Student: The target is a DUF559 domain-containing protein from unclassified Planctomycetota: MIKLLEQYLGSINESIYNKKRPRAEGTELITSVIQTFAKENQFGFEREVFLGLTRKTNDYKGLIDIIIIKPDGTRYAIEIDSSNKKWSLEKLIHAHNIGYVPVWIRWHTKIKIEIPKHINLINLIKGK

The starting antibody Fv, numbered sequentially along its heavy (H:) and light (L:) chains, is: VH: QVQLVQSGAEVKKPGSSVKVSCKASGGNFNRLLISWVRQAPGQGLEWMGGILPKSGSANYAQKFQGRVTITADESSAYMELSSLRSEDTAVYYCATIDLRSPYNYFEYWGQGTLVTVSS VL: DIQMTQSPSTLSASVGDRVTITCRASQNINNALAWYQQKPGKAPNLLIYKADTLHTGVPSRFSGSGSGTEFTLTISSLQPDDLATYYCQQTKGPYTFGQGTKVEVK

Predicted complex (target, then binder):
Amino acid sequence: MIKLLEQYLGSINESIYNKKRPRAEGTELITSVIQTFAKENQFGFEREVFLGLTRKTNDYKGLIDIIIIKPDGTRYAIEIDSSNKKWSLEKLIHAHNIGYVPVWIRWHTKIKIEIPKHINLINLIKGK
Amino acid sequence: QVQLVQSGAEVKKPGSSVKVSCKASGGNFNRLLISWVRQAPGQGLEWMGGILPKSGSANYAQKFQGRVTITADESSAYMELSSLRSEDTAVYYCATIDLRSPYNYFEYWGQGTLVTVSS
Amino acid sequence: DIQMTQSPSTLSASVGDRVTITCRASQNINNALAWYQQKPGKAPNLLIYKADTLHTGVPSRFSGSGSGTEFTLTISSLQPDDLATYYCQQTKGPYTFGQGTKVEVK
Repeated sequence: MIKLLEQYLGSINESIYNKKRPRAEGTELITSVIQTFAKENQFGFEREVFLGLTRKTNDYKGLIDIIIIKPDGTRYAIEIDSSNKKWSLEKLIHAHNIGYVPVWIRWHTKIKIEIPKHINLINLIKGK
Repeated sequence: QVQLVQSGAEVKKPGSSVKVSCKASGGNFNRLLISWVRQAPGQGLEWMGGILPKSGSANYAQKFQGRVTITADESSAYMELSSLRSEDTAVYYCATIDLRSPYNYFEYWGQGTLVTVSS
Repeated sequence: DIQMTQSPSTLSASVGDRVTITCRASQNINNALAWYQQKPGKAPNLLIYKADTLHTGVPSRFSGSGSGTEFTLTISSLQPDDLATYYCQQTKGPYTFGQGTKVEVK
């Protein structure tokens, strides 16, 4: 699953780095490619999913950007970030602890924080 | 609130096929993952495969790959097992996971369908 | 695939006894584990999910614990209604079950 998703994301390499485009549009383009990936592979696809982690600093519910679901019950938790968001990694660690395959998709800025060893990285930064 | 009703018991000869149905009611069928689990007499539970009815996508346990086909329509799932042998004699259950839950657990089970394979 | 091994295969106990059933996974499954109860001639019923969380309506004498590769189901005071076969299941997928533990009256 992860390698095939990475191939899909490779097909949009330069289009997410259009300097006339806000970062939110780049994230939506990545999201739309993941949605197409799920549709073409007939996986379940959900957005903005609460997995039970509340952020202690402000009590906000931590929402996972995308969940992919296979018919064998395997679930993937996907976070898409243009920067080094430790909160996204905390959400992915929680997802891993309850049985999800955690995936971090990074684009735009360089990775400058440590990635927990069980988190699968898809690095789009080098497509700049 | 989901209810699963399965088709009746069947007696089959070796080498034939069987198709068991599982009708779901009382929920949103397209938000379910439906699995088939069998239990031979005096034995444990064995997952055979599952389906996402919304997409029609199915995955199978490696042991049954090539002999099992799982399909779904608007309110029912079906499991077909081919090239039957006497060791396929078992109770076949359908069971569901509600995909709105963040956790994978079989909350609802059908009543089971006994399939007997004998000469 | 992830293999699940239960012990013991059969357990004899008296009403009121504390009963402990163990389940071992062949690899780390964190807390992705469920427990089911099955009575003769009936479909399994969910007892516990997420290793330690009781399903709605399950009596408080049942508890689950563990993480990673080793898990336990405990019945603090065995009741006649608890005489059944118990199964663990890893829930990471593809799903696999333990072989079961039959609890009998002494």

Tutor: Every structure and binding effect we discuss is a computational prediction, not a measurement.

Student: Do H:Asn104 to Gln and L:Ala32 to Tyr together make a better or a worse binder?

Tutor: A far worse one, by prediction. In the parent, meaning the best design so far, H:Asn104 hydrogen-bonds to target Arg75 and the backbone of Gly73, while L:Ala32 grazes target Ile98 and Gly99. The variant cannot be placed reliably on the target. Both side chains grow, so crowding is plausible, but neither can be singled out.

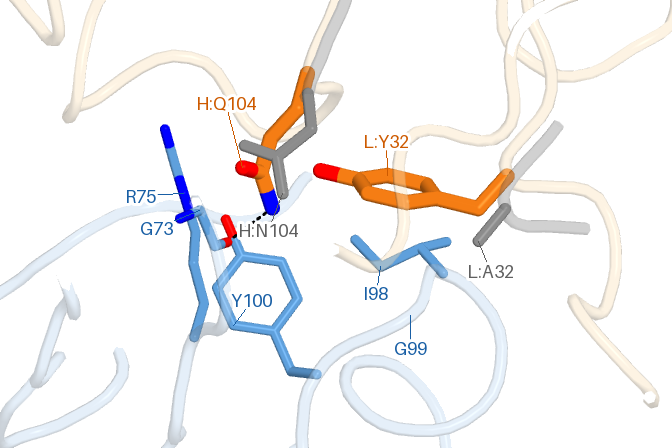
H:Asn104 to Gln and L:Ala32 to Tyr, with old side chains gray, new ones orange, and target Gly73, Arg75, Ile98 and Gly99 blue. In every panel, a dashed line is a polar contact in that particular model; only those that persist from model to model count as bonds in the text.

Student: Is H:Pro102 to Leu, with L:Ala32 to Leu, likely to strengthen binding?

Tutor: No, the pair is predicted to weaken it. H:Leu102 keeps the proline's contact with target Leu51 and adds Ile98, but loses the backbone hydrogen bond to target Tyr100. L:Leu32 settles against target Gly99, while nearby L:Asn30 loses its hydrogen bonds to target His96. The added packing may not repay the lost bonds.

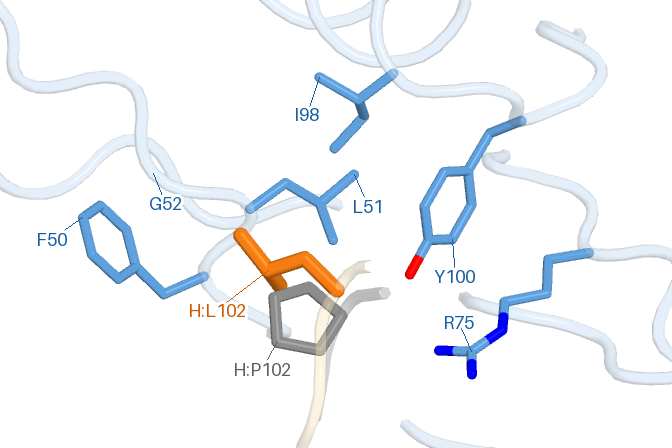
H:Pro102 to Leu, with target Leu51, Ile98 and Tyr100.

Student: Would L:Pro94 to Gly tighten or loosen the grip on the target?

Tutor: Neither, the model suggests. The proline rests against target Asp72, whereas glycine makes a backbone-to-backbone hydrogen bond with it. That looks like an even trade, and the parent stays.

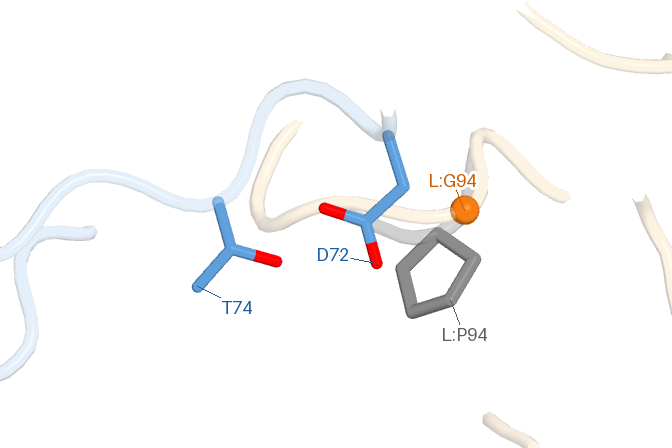
L:Pro94 to Gly, with target Asp72 and Thr74.

Student: Would the L:Asn30 to Arg variant outcompete the parent?

Tutor: Plausibly not; they are predicted to be evenly matched. Both versions of this CDR-L1 residue lie against target His96 and Asn97. Arginine gives up the hydrogen bonds to His96 and forms one to Asn97, which may compensate.

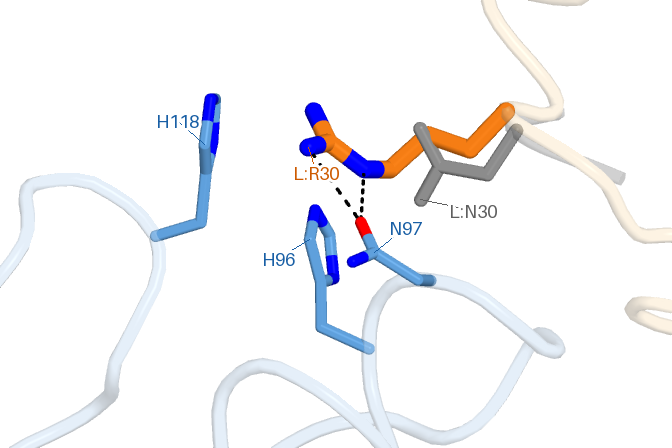
L:Asn30 to Arg, with target His96 and Asn97.

Student: How would you assess H:Ala58 to Leu: a better binder or a worse one?

Tutor: A worse one, as modelled. Either residue only brushes target Pro71, so the extra bulk buys little. Its CDR-H2 neighbours change, though: H:Ser57 gains contact with Pro71, but H:Ser55 loses its backbone hydrogen bond to target Gln42, and H:Asn59 its bond to the backbone of target Asp72. Leucine may nudge this segment out of position.

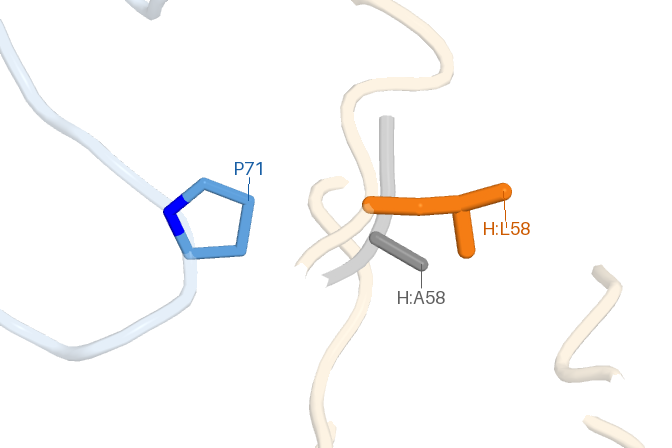
H:Ala58 to Leu, with target Pro71.

Student: Is H:Ser57 to Ala likely to strengthen binding?

Tutor: No, the computed effect is about neutral. Removing the hydroxyl removes a hydrogen bond to the backbone of target Gln42, but alanine still sits against that residue. The bond seems dispensable, perhaps because water can replace it.

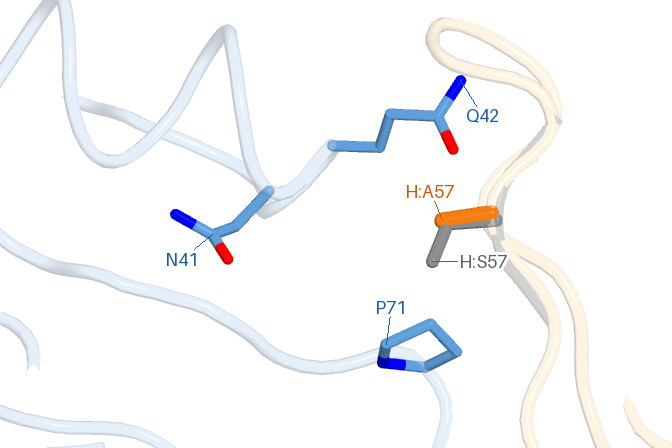
H:Ser57 to Ala, with target Asn41, Gln42 and Pro71.

Student: Would H:Asn59 to Thr tighten or loosen the grip?

Tutor: It is expected to loosen it. Threonine still touches target Pro71 and Asp72, but the hydrogen bond to the Asp72 backbone disappears, as does the one from the H:Ser55 backbone to target Gln42. The shorter, branched side chain probably cannot reach where asparagine's amide does.

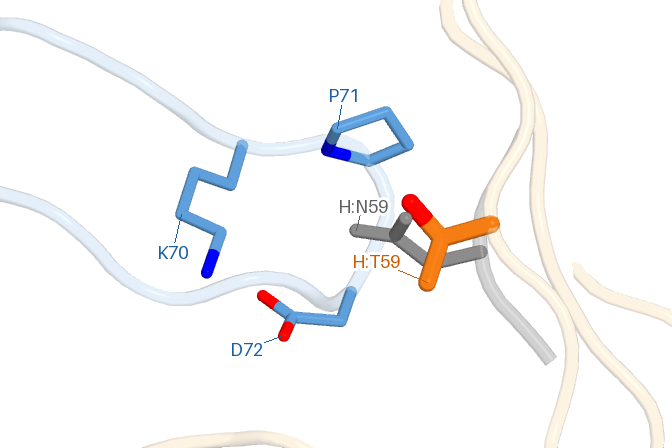
H:Asn59 to Thr, with target Lys70, Pro71 and Asp72.

Student: Would a variant with H:Gly50 to Phe and L:Lys92 to Leu outcompete the parent?

Tutor: No, it is predicted to lose. The antibody shifts on the target. H:Gly50 skims target Pro71, whereas phenylalanine skims Gly44 and Ile69. L:Lys92 lies against target Gly99, whereas leucine only grazes Asp72 through Thr74. H:Leu52 finds new partners, but it and H:Leu33 leave target Pro71, and H:Trp47 leaves target Asp72. Dislodging that loop probably explains the loss, and either substitution could contribute.

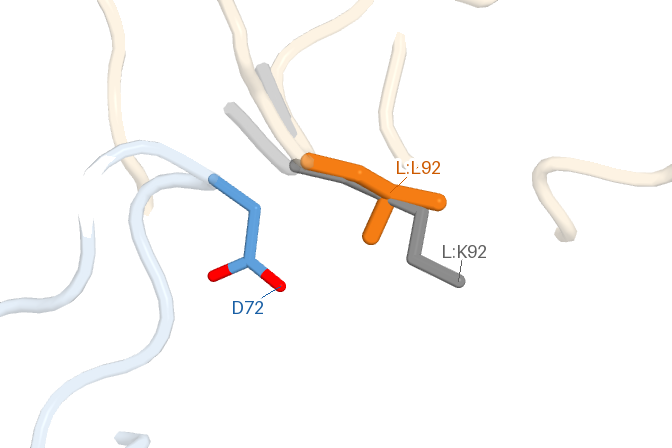
L:Lys92 to Leu, with target Asp72 and the old binder laid onto the new pose.

Student: Does H:Ala58 to Asp give a better or a worse binder?

Tutor: A far worse one, according to the prediction. Aspartate also hardly reaches target Pro71. The same H:Ser55 and H:Asn59 hydrogen bonds vanish as with leucine, and H:Leu52 additionally loses target Ile69. Since both a greasy and a charged replacement fare badly, alanine's small size may be what matters.

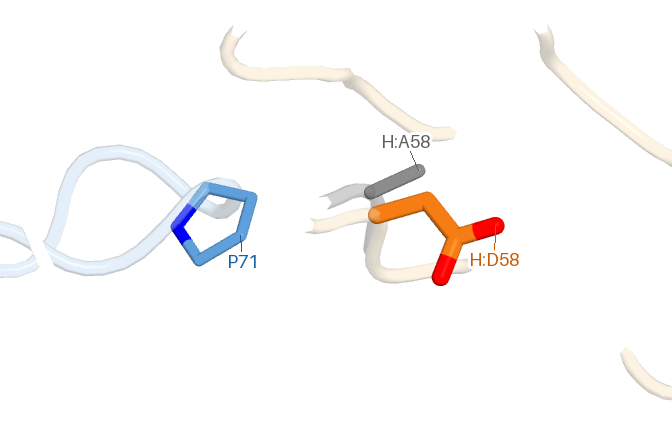
H:Ala58 to Asp, with target Pro71.

Student: Are H:Leu33 to Phe and H:Leu52 to Pro likely to strengthen binding?

Tutor: No, they are predicted to weaken it greatly. In the parent, both leucines meet target Pro71, and H:Leu52 also covers Ile69 and Lys70. The variant has no trustworthy bound arrangement to inspect. Proline might distort CDR-H2, or phenylalanine might crowd the target loop, but this trial cannot tell those apart.

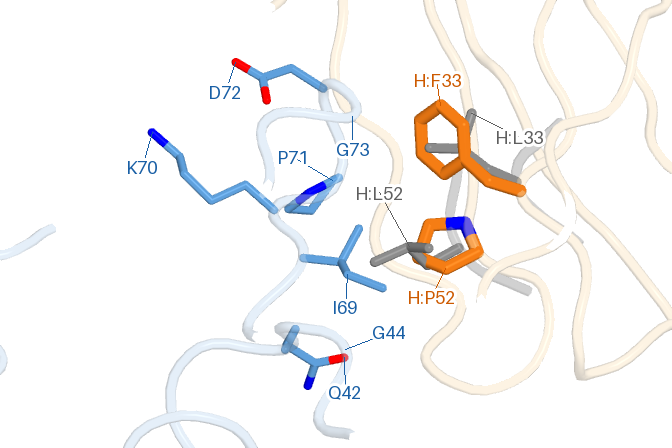
H:Leu52 to Pro and H:Leu33 to Phe, with target Ile69, Lys70 and Pro71.

Student: Would L:Asn31 to Ile tighten or loosen the grip?

Tutor: Tighten it, in the model. This CDR-L1 position keeps its backbone-to-backbone hydrogen bond with target Asn97 and its contact with Ile98, and now packs against Asn97 too. H:Asn104 also gains packing against target Arg75. A hydrophobic side chain seems to cover this stretch of target helix better while sparing the backbone bond. This variant becomes the parent.

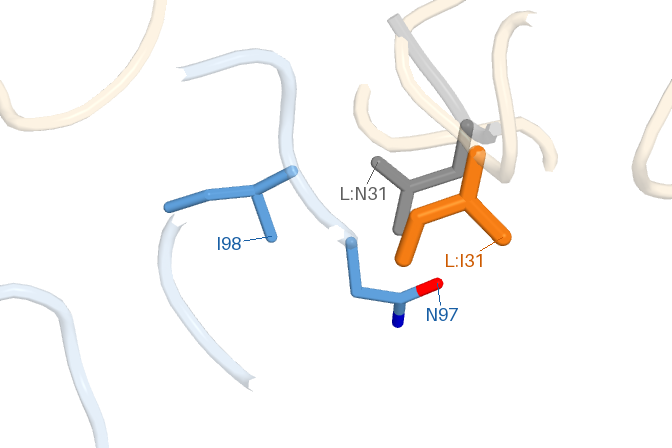
L:Asn31 to Ile, with target Asn97 and Ile98.

Student: Would H:Tyr103 to Phe, combined with L:Ile31 to Asn, outcompete that parent?

Tutor: No, it is expected to lose by a wide margin. Either ring at H:103 contacts target Ile98. Returning to L:Asn31 gives up the packing against target Asn97; H:Asn104 also stops packing against target Arg75, and H:Ser55 loses its backbone bond to target Gln42. The reversal probably accounts for some of the drop, but the role of the tyrosine hydroxyl is not isolated.

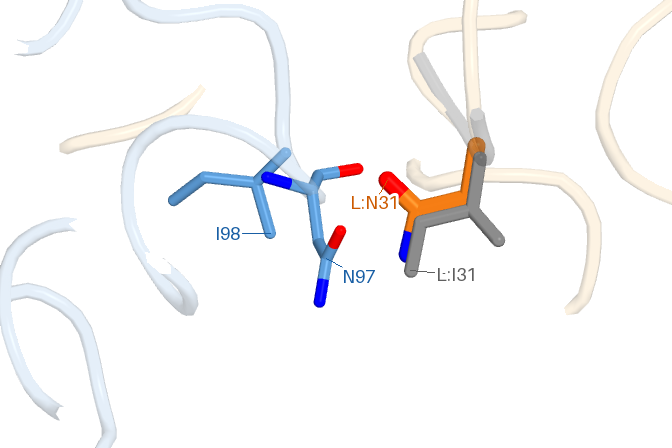
L:Ile31 to Asn, with target Asn97 and Ile98.

Student: Is H:Leu52 to Phe, again with L:Ile31 to Asn, likely to strengthen binding?

Tutor: No, computed binding is much weaker. Phenylalanine retains target Ile69, Lys70 and Pro71 but loses Phe43, which leucine reaches in this parent. Hydrogen bonds from H:Ser55 to target Gln42 and from H:Asn59 to target Asp72 break, and L:Asn31 again packs less. The ring may be too bulky here, though it shares the blame with the reversal.

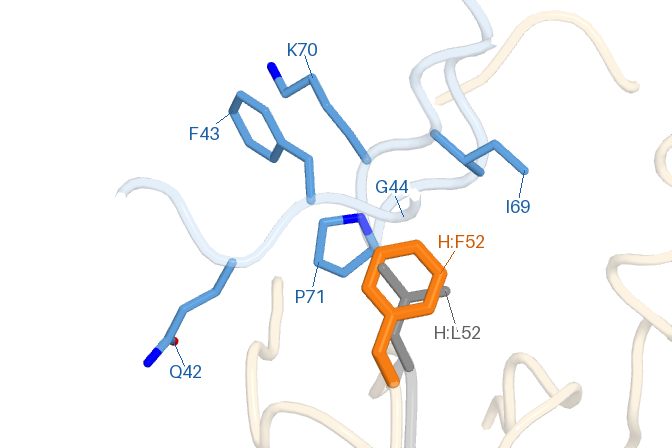
H:Leu52 to Phe, with target Gln42, Phe43, Ile69 and Pro71.

Student: Would H:Pro102 to Asp with L:Tyr95 to Gly tighten or loosen the grip?

Tutor: Loosen it, the prediction says. Aspartate stays against target Leu51 but, like leucine earlier, lacks the backbone bond to target Tyr100. Glycine abandons the tyrosine's contacts with target Asp72 and Gly73. New CDR-H3 hydrogen bonds to target Arg75 and Arg47 apparently fall short of compensating. Losing proline's rigidity, the aromatic surface, or both could matter.

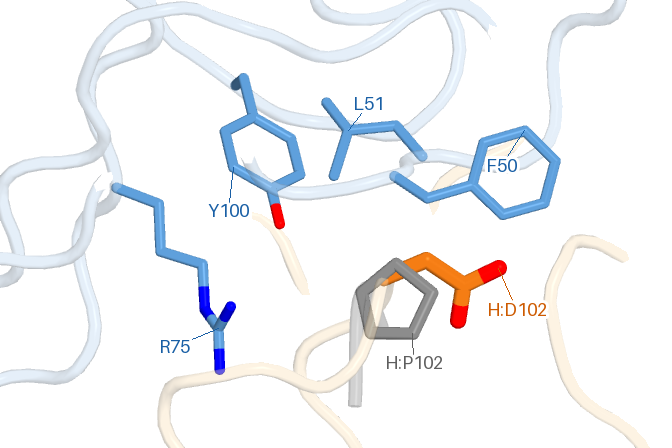
H:Pro102 to Asp, with target Leu51, Arg75 and Tyr100.

Student: Would the H:Leu99 to Asp variant outcompete the parent?

Tutor: Yes, it is predicted to, although the contacts do not explain why. This CDR-H3 leucine touches target Ile69, whereas aspartate sits near target Glu46, a like charge that would ordinarily repel it. H:Asn104 also loses its hydrogen bond to target Arg75. Even so, H:Asp99 joins L:Ile31 in the parent.

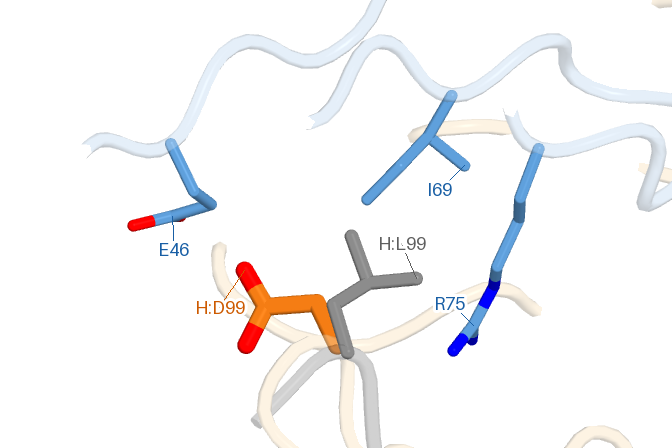
H:Leu99 to Asp, with target Glu46, Ile69 and Arg75.

Student: Do H:Ser101 to Asn and L:Ile31 to Leu make this a better or a worse binder?

Tutor: A better one, as computed. H:Ser101 scarcely meets target Arg75 in this parent, but asparagine bonds to it through its backbone, as does H:Asp98. H:Asp99 now packs against target Glu46 and Ile69. L:Leu31 keeps the backbone bond to target Asn97, though it loses isoleucine's packing. CDR-H3 may be seated better, but neither substitution can take sole credit. Both carry forward.

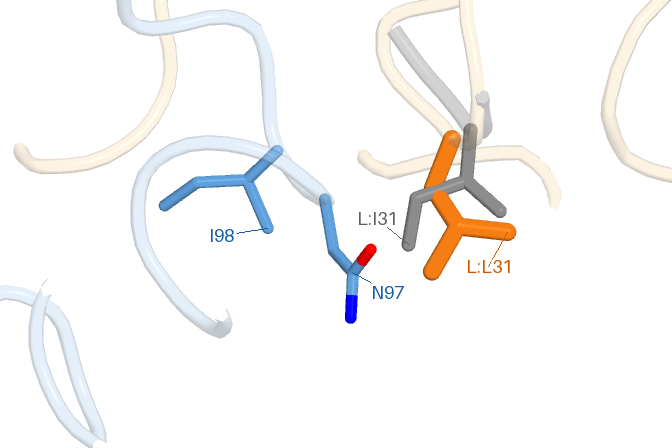
L:Ile31 to Leu, with target Asn97 and Ile98.

Student: Is H:Arg31 to Gln likely to strengthen binding?

Tutor: No, it is modelled as roughly neutral. Both side chains at this CDR-H1 position only graze target Glu46, so the positive charge seems to contribute little. The parent keeps arginine.

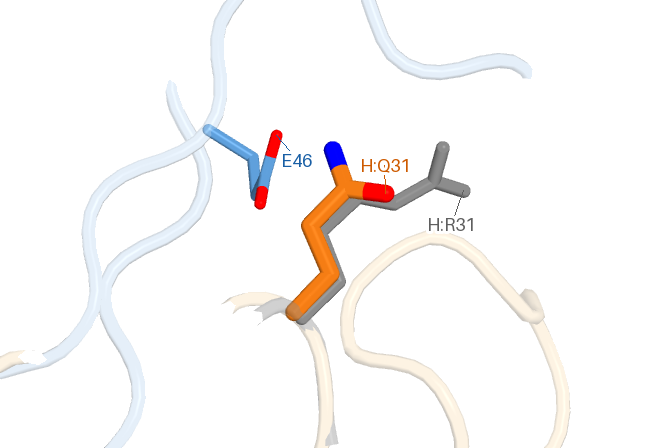
H:Arg31 to Gln, with target Glu46.

Student: Which design is best overall?

Tutor: The one carrying H:Leu99 to Asp, H:Ser101 to Asn and L:Asn31 to Leu. It is predicted to bind far better than the start, with a confidently modelled interface: VH: QVQLVQSGAEVKKPGSSVKVSCKASGGNFNRLLISWVRQAPGQGLEWMGGILPKSGSANYAQKFQGRVTITADESSAYMELSSLRSEDTAVYYCATIDDRNPYNYFEYWGQGTLVTVSS VL: DIQMTQSPSTLSASVGDRVTITCRASQNINLALAWYQQKPGKAPNLLIYKADTLHTGVPSRFSGSGSGTEFTLTISSLQPDDLATYYCQQTKGPYTFGQGTKVEVK

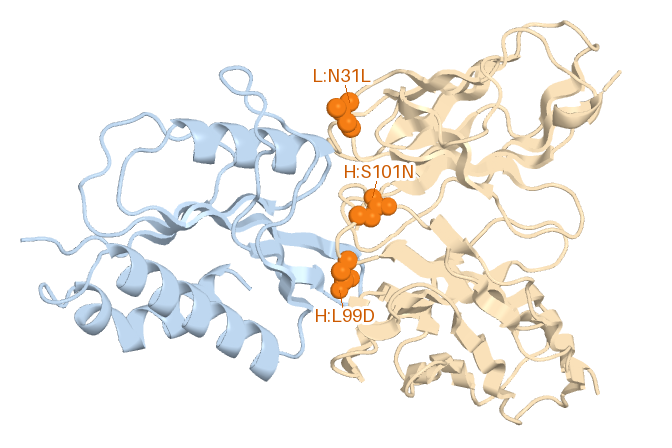
The whole final complex, with the target pale blue, the binder pale orange and side chains that differ from the start as orange spheres.

Student: What does this target want from a binder?

Tutor: The predictions favor a snug fit around target Ile69 through Gly73, supplied by leucines at H:33 and H:52 and the aromatic H:Trp47 and L:Tyr95. Alongside them belong a small residue at H:58, an amide at H:59 that reaches the target Asp72 backbone, and H:Ser55 bonded to target Gln42.

In CDR-H3, they favor Asp over Leu at H:99, for unclear reasons, and backbone hydrogen bonds from H:Asp98 and H:Asn101 to target Arg75 and from H:Pro102 to target Tyr100. The best design also has a salt bridge from H:Arg100 to target Glu46, and H:Tyr103 against target Ile98. At L:31, they favor an aliphatic side chain with the backbone bond to target Asn97 intact.

H:31, H:57, L:30 and L:94 tolerate the substitutions tried. The predictions argue against enlarging H:58 or shortening H:59. Less certainly, because the evidence comes from paired substitutions, they disfavor extra bulk at H:33, H:50, H:52, H:104 or L:32, and replacing H:Pro102, H:Tyr103 or L:Tyr95.